The nanobody described here covered a patch of helices and adjoining loops on a sulfurtransferase from unclassified Candidatus Blochmannia, a surface where acidic side chains lay beside aromatic ones. All structures and binding effects were computed with a model of the interface, and none was measured.

Target sequence: MNKQTLKLITDSEGYLLNFNDWNEEIATLIANNDKILLKNPHWEIIYFVRSFYTKFNISPNIRLLVKKLALKYGPNKGNSIYLLRLFQNNEIAREIAKISGLPKPKKCL

Starting nanobody: QVQLVESGGALVQPGGSLRLSCAASGFTSEISRARWYRQAPGKEREWVAGMLVNFGHTSYEDSVKGRFTISRDDARNTVYLQMNSLKPEDTAVYYCNVIADGEYWGQGTQVTVSS

The two are predicted to dock like this:
Amino acid sequence: MNKQTLKLITDSEGYLLNFNDWNEEIATLIANNDKILLKNPHWEIIYFVRSFYTKFNISPNIRLLVKKLALKYGPNKGNSIYLLRLFQNNEIAREIAKISGLPKPKKCL
Amino acid sequence: QVQLVESGGALVQPGGSLRLSCAASGFTSEISRARWYRQAPGKEREWVAGMLVNFGHTSYEDSVKGRFTISRDDARNTVYLQMNSLKPEDTAVYYCNVIADGEYWGQGTQVTVSS
Repeated sequence: MNKQTLKLITDSEGYLLNFNDWNEEIATLIANNDKILLKNPHWEIIYFVRSFYTKFNISPNIRLLVKKLALKYGPNKGNSIYLLRLFQNNEIAREIAKISGLPKPKKCL
Repeated sequence: QVQLVESGGALVQPGGSLRLSCAASGFTSEISRARWYRQAPGKEREWVAGMLVNFGHTSYEDSVKGRFTISRDDARNTVYLQMNSLKPEDTAVYYCNVIADGEYWGQGTQVTVSS
């Protein structure tokens, strides 16, 4: 899988077109575009949101993601500062969704 | 220091099998992912197989799926690539790749599949 093949399976904003086409190499290629080296803490979040999407068919916004992560892993991992450190993007939920092969999270006002 | 050493590359006949090894040493940080890449003459290096060490997930490039198996021996800190049903198209230098505190590469081992 290379960058040219990745463009064929993602939309114009970089979101994966089909959730089931995702694998760890695709996640790595997307993350590398944003200069993120995926390590164990990243993979923990990635598999959490993929499992969440499989169960609820919802790509979580930041408020929901933080709440659910805090319930499972405690407040040290369930907060936006921790997620920002890992994923390095002001639109944290969108970055996580893109890397995780989820659809773009909907704006929740 | 950090070192990845591949071994096991050889000349084999089509339809044969080969097991590559990648011995990892000197790592002070947790290894999160191990991968195999290959580079045929005149081609770009391409991903072949990967595994997440702590999560047990494995993935493969389509052309090797069902023929190649990535695995790891945690006690010896060694990653393997079992290659079955080898084809001339599998001829390449095979590289071990590891993600820990950074990305690390081995020197490569030559696999040649030829009559």

Numbering is sequential along each chain and follows no antibody scheme. In the starting model, the binder's CDR2 laid L52, F55 and H57 over the area around target W43 and Y47. From CDR1, R33 and R35 formed salt bridges with target E25, while CDR3 met the target loop carrying L37 and K39. Each mutant was made by editing the best design so far, initially the starting nanobody.

## Mutant 1: positions 52 and 55

Changing L to D at position 52 and F to L at position 55 was strongly disfavored by the calculation. In CDR2, L52 had rested against target E24, W43 and Y47, and F55 against target N40, W43, E44 and Y47. The mutant could not be placed reliably. A carboxylate probably suited neither the aromatic rings nor the nearby glutamate, and leucine offered less surface than phenylalanine, but the two effects were not separated.

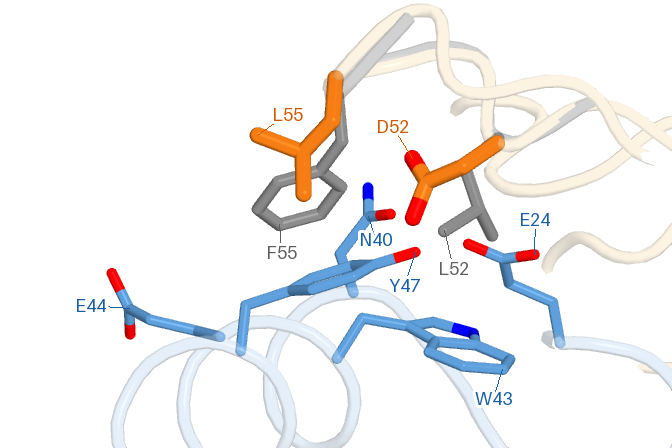
L to D at position 52 and F to L at position 55 are overlaid on the earlier pose, with old side chains gray, new ones orange and target E24, N40, W43, E44 and Y47 blue. Here and below, any dashes link polar atoms that lie close in one sampled model; the text goes by what most predictions agree on, which may be fewer bonds.

## Mutant 2: positions 59 and 103

S to H at position 59, with E to D at position 103, was predicted to be very damaging. S59 in CDR2 had only grazed target N23 and E24, as E103 in CDR3 had target L37. No dependable complex emerged. Histidine may have been too bulky, although such light contacts hardly explained so large a loss.

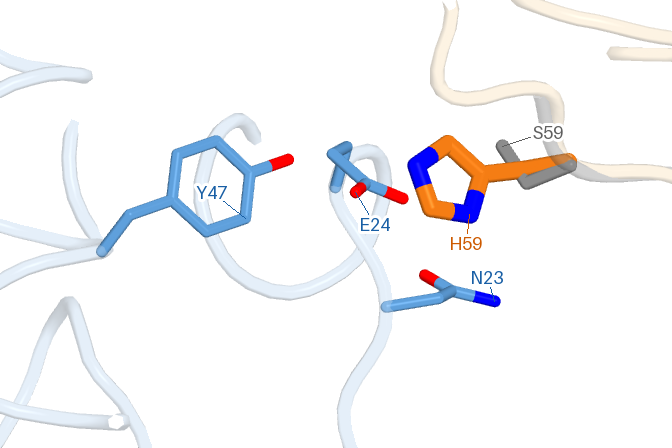
S to H at position 59 is overlaid on the earlier pose beside target N23, E24 and Y47.

## Mutant 3: position 99

I to T at position 99 was predicted to be tolerated, with no real change, and was not kept. The smaller, more polar threonine still lay against target L37 from CDR3, perhaps because it shares isoleucine's branched shape. The backbone hydrogen bond from binder D101 to target K39 disappeared at no evident cost.

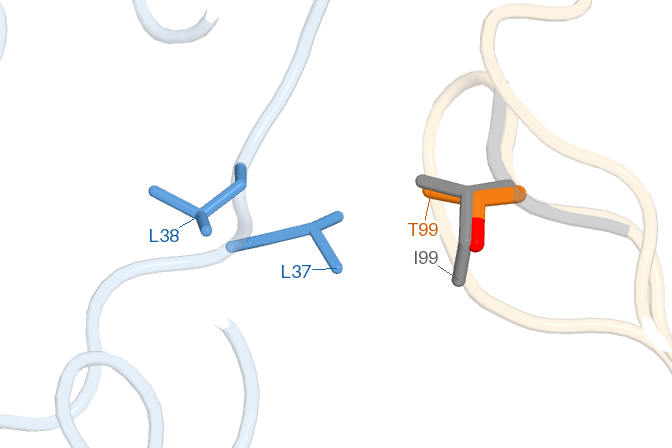
I to T at position 99 is shown with target L37 and L38.

## Mutant 4: position 32

The calculation strongly disfavored S to R at position 32. This CDR1 serine had been tucked against target K39 and N40, and the arginine version found no convincing placement. The loss belonged to this edit alone, plausibly because a long, positive side chain crowded a small space next to a lysine.

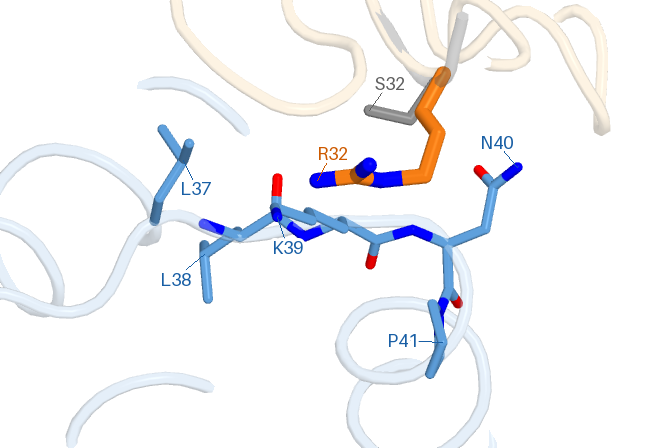
S to R at position 32 is laid onto the earlier pose along target L37 to P41.

## Mutant 5: positions 52 and 54

Together, L to W at position 52 and N to L at position 54 were predicted to be severely damaging, and the binding geometry became uncertain. Tryptophan may have overfilled the space leucine had occupied by target W43 and Y47. The other edit removed a polar amide that had lain against target N40, so either could have been responsible.

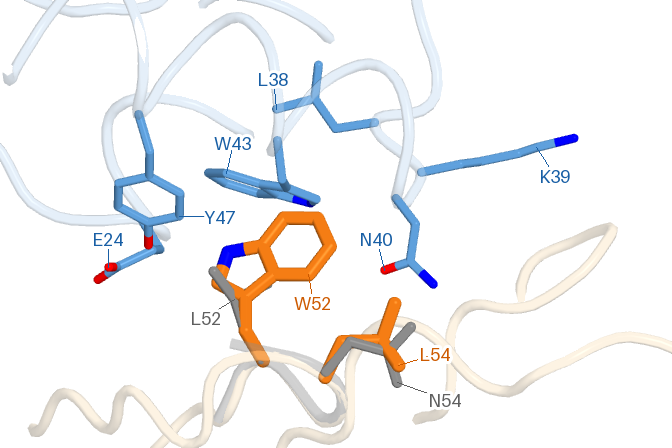
L to W at position 52 and N to L at position 54 are overlaid on the earlier pose near target E24, N40, W43 and Y47.

## Mutant 6: positions 30 and 59

E to H at position 30 and S to K at position 59 were heavily disfavored as a pair. E30 in CDR1 had hydrogen-bonded to target N40, and histidine may not have reproduced that bond. A lysine near target E24 looked reasonable on charge alone, but without a trustworthy model of the complex its contribution could not be judged.

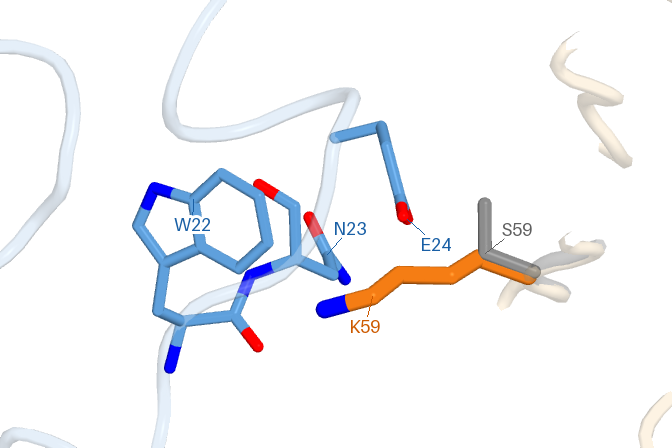
S to K at position 59 is laid onto the earlier pose by target W22, N23 and E24.

## Mutant 7: positions 33 and 52

Combining R to Q at position 33 with L to F at position 52 was predicted to be highly damaging. Binder R33 had made a salt bridge with target E25 and hydrogen bonds to target T28 and the backbone of E24. Glutamine, shorter and neutral, could not supply the salt bridge, while phenylalanine added bulk against the target's aromatic patch. The new contacts were too uncertain to interpret.

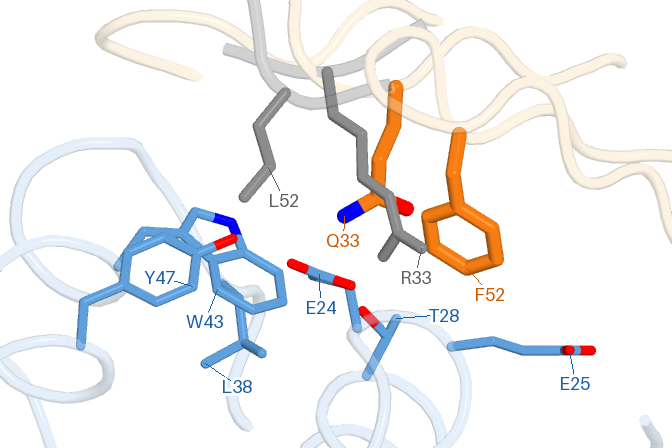
R to Q at position 33 and L to F at position 52 appear with target E24, E25, T28, W43 and Y47.

## Mutant 8: positions 99 and 101

I to L at position 99 plus D to Q at position 101 was strongly disfavored, leaving no reliable placement. In CDR3, I99 had leaned on target L37, and D101 had made a backbone hydrogen bond to target K39. Mutant 3 had shed that bond harmlessly, so its loss alone seemed an unlikely cause. A change in loop shape or charge was possible.

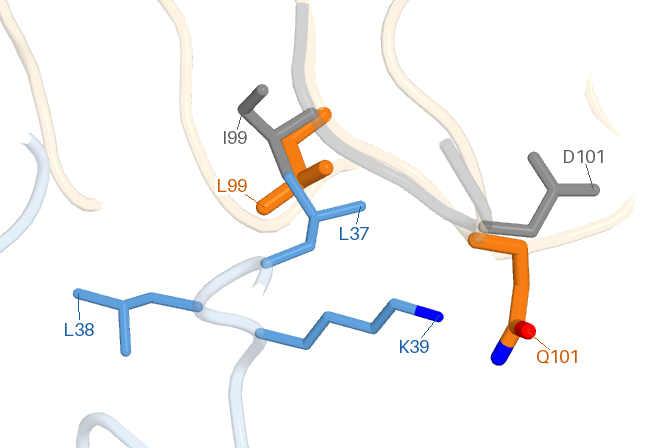
I to L at position 99 and D to Q at position 101 are overlaid on the earlier pose beside target L37, L38 and K39.

## Mutant 9: position 52

On its own, L to F at position 52 was predicted to be severely damaging. The binder no longer settled convincingly on the target, suggesting that the site between target E24, W43 and Y47 needed leucine's shape as well as its hydrophobicity. This edit could also have accounted for mutant 7, leaving the cost of replacing binder R33 unknown.

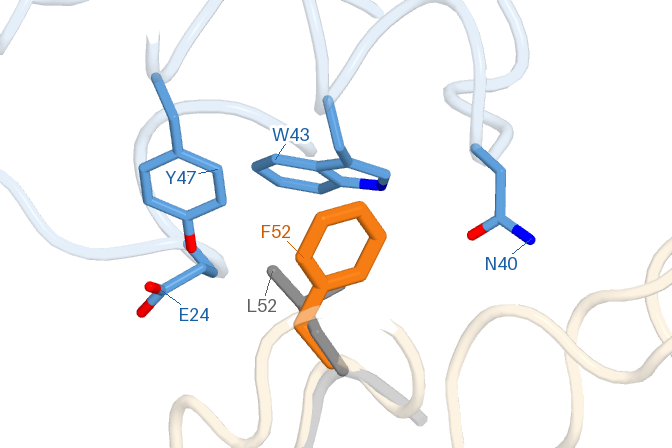
L to F at position 52 is laid onto the earlier pose among target E24, N40, W43 and Y47.

## Mutant 10: positions 35 and 52

The calculation heavily disfavored R to N at position 35 with L to G at position 52, and gave no dependable arrangement for the complex. Asparagine lacked the charge that had paired binder R35 with target E25. Glycine left no side chain to cover target W43 and Y47, and may also have loosened CDR2. The starting nanobody was still the best design so far.

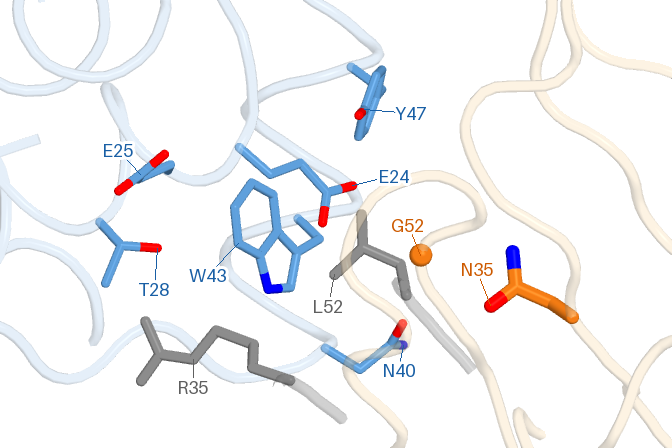
R to N at position 35 and L to G at position 52 appear with target E24, E25, T28, W43 and Y47.

## Mutant 11: positions 57 and 100

H to R at position 57, with A to N at position 100, was predicted to be advantageous, and both edits were carried forward. In CDR2, arginine lay against target Y47 as histidine had, while in CDR3 asparagine, like alanine, only brushed target K39. A positive charge near target E24 may have helped, but the contacts were essentially unchanged and neither edit was tested alone.

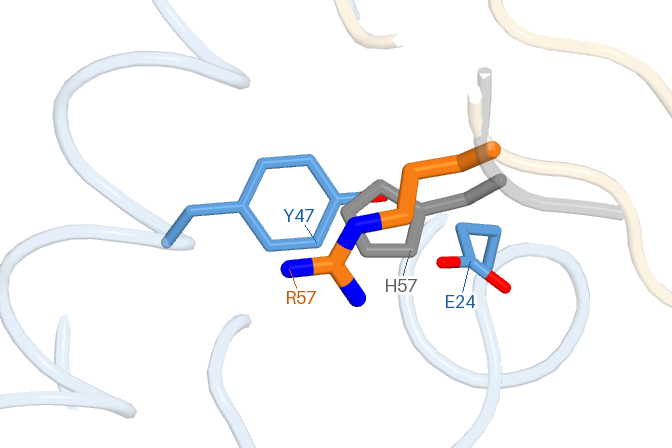
H to R at position 57 is shown with target E24 and Y47.

## Mutant 12: positions 54 and 103

N to S at position 54 and E to V at position 103 were strongly disfavored relative to mutant 11, and the mode of binding became unclear. Serine may have been too short to preserve the contact with target N40. Binder E103 had scarcely reached target L37, so any harm from valine may have come through loop conformation or charge.

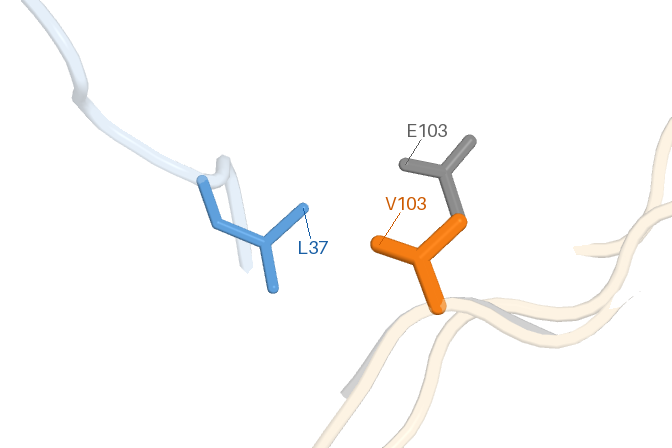
E to V at position 103 is overlaid on the earlier pose next to target L37.

## Mutant 13: position 56

G to D at position 56 was favored by the calculation and joined the best design so far. Neither residue made a lasting contact with the target. Elsewhere, binder R35 gained close contact with target E25, and binder R33 lost its hydrogen bond to the backbone of target E24. The benefit was presumably indirect, perhaps because replacing a flexible glycine steadied CDR2 between F55 and R57.

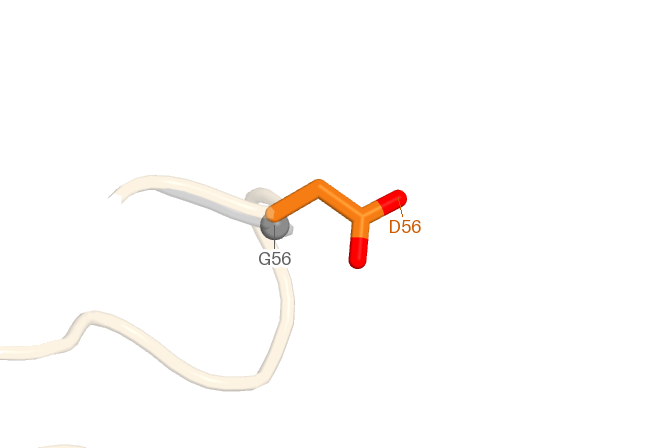
G to D at position 56 is shown, with no target residue near enough to draw.

## Mutant 14: positions 53 and 102

Adding V to Y at position 53 and G to D at position 102 was predicted to be advantageous, and this mutant became the best design so far. Position 53 in CDR2 still had no consistent target contact, and position 102 in CDR3 still only skimmed target L37. Binder R33 regained its bond to the backbone of target E24, and binder S59 gained a hydrogen bond to that glutamate. At target E25, binder R35 lost its added packing and framework W47 its hydrogen bond. The binder may have reseated slightly, though neither edit could be credited individually.

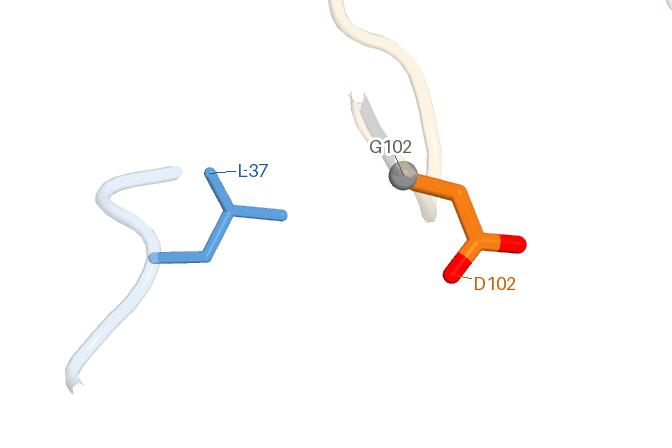
G to D at position 102 is shown beside target L37.

## Mutant 15: positions 55 and 59

F to L at position 55 with S to G at position 59 was predicted to be very damaging, and no credible complex was obtained. The edits removed both the ring spanning target N40, W43, E44 and Y47 and the hydroxyl of the serine now bonded to target E24. Leucine at position 55 had also featured in mutant 1, which hinted that the ring mattered without isolating it.

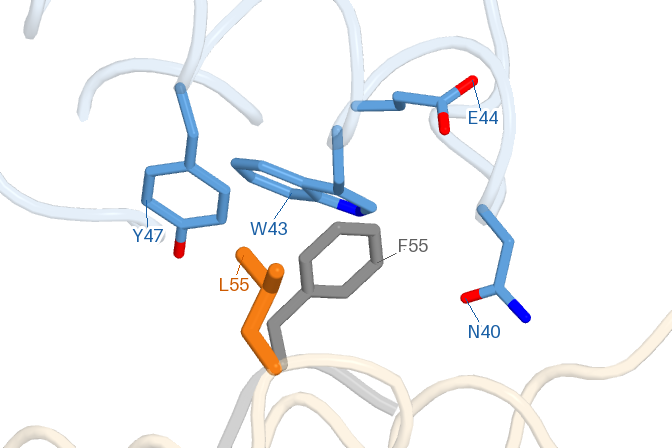
F to L at position 55 is laid onto the earlier pose against target N40, W43, E44 and Y47.

## Mutant 16: position 99

Made this time on mutant 14, I to T at position 99 was predicted to be tolerated, leaving things about level, and was not adopted. Where isoleucine had sat against target L37, threonine made only glancing contact with L37 and L38. Close hydrophobic packing here therefore seemed to contribute little.

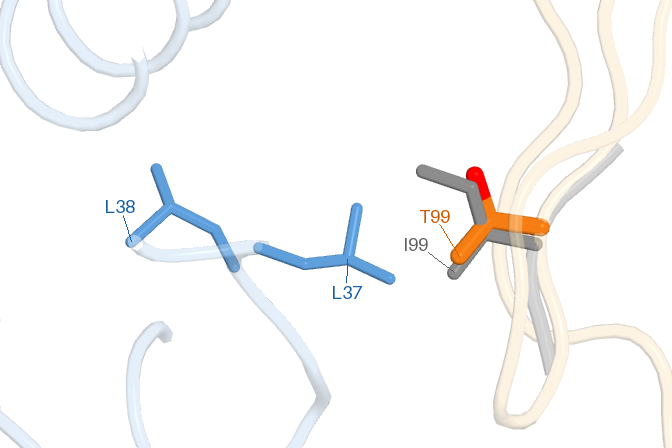
I to T at position 99 appears next to target L37 and L38.

## Mutant 17: positions 54 and 57

N to L at position 54 and R to F at position 57 were strongly disfavored by the calculation. By now binder N54 hydrogen-bonded to target N40, and binder R57 formed a salt bridge with target E24 while lying against Y47. The mutant's placement was unreliable, but neither hydrophobic side chain could have made those polar interactions, a likely reason for the loss.

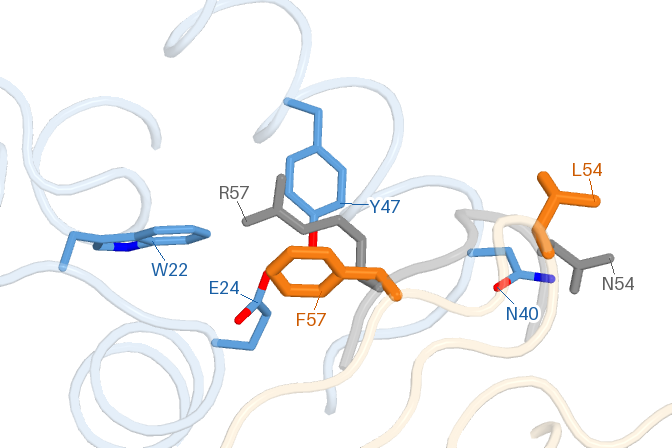
N to L at position 54 and R to F at position 57 are overlaid on the earlier pose with target W22, E24, N40 and Y47.

## The resulting design

Mutant 14 was the best overall, strongly favored by the calculation over the start. It carried V to Y at position 53, G to D at position 56, H to R at position 57, A to N at position 100 and G to D at position 102, and its interface was modelled with confidence.

Final sequence: QVQLVESGGALVQPGGSLRLSCAASGFTSEISRARWYRQAPGKEREWVAGMLYNFDRTSYEDSVKGRFTISRDDARNTVYLQMNSLKPEDTAVYYCNVINDDEYWGQGTQVTVSS

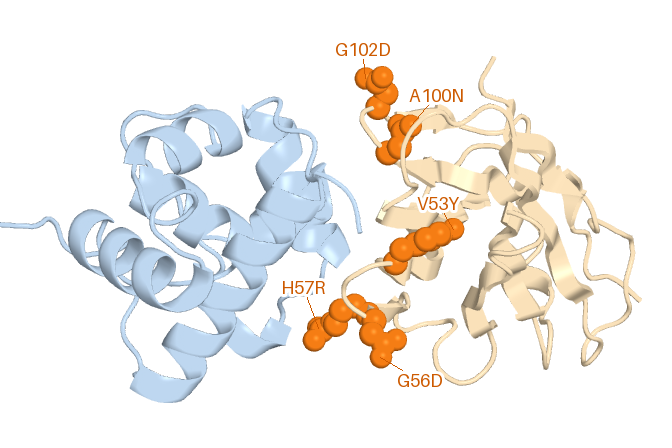
The whole final complex is shown with the target pale blue, the binder pale orange and side chains that differ from the start as orange spheres.

The predictions favor a binder that meets the target's acidic residues with arginines and hydrogen-bond donors. Binder R33 and R35 paired with target E25, supported by framework Y37 and W47, while binder R57 and S59 engaged target E24. Over target W43 and Y47, they favor leucine at position 52 and phenylalanine at 55, with an asparagine at 54 to bond to target N40. Among these, only position 52 was probed by a single edit, so the rest depend on modelled contacts and, for some, paired edits.

At the target's L37 to K39 loop, binder D101 supplied a backbone hydrogen bond, and position 99 accepted isoleucine or threonine. The predictions argue most directly against arginine at 32 and phenylalanine at 52, and more tentatively against other replacements at 52, a smaller residue at 55, or replacing N54 or S59. They favor keeping that core intact and adjusting the loop positions around it, as with aspartate at 56.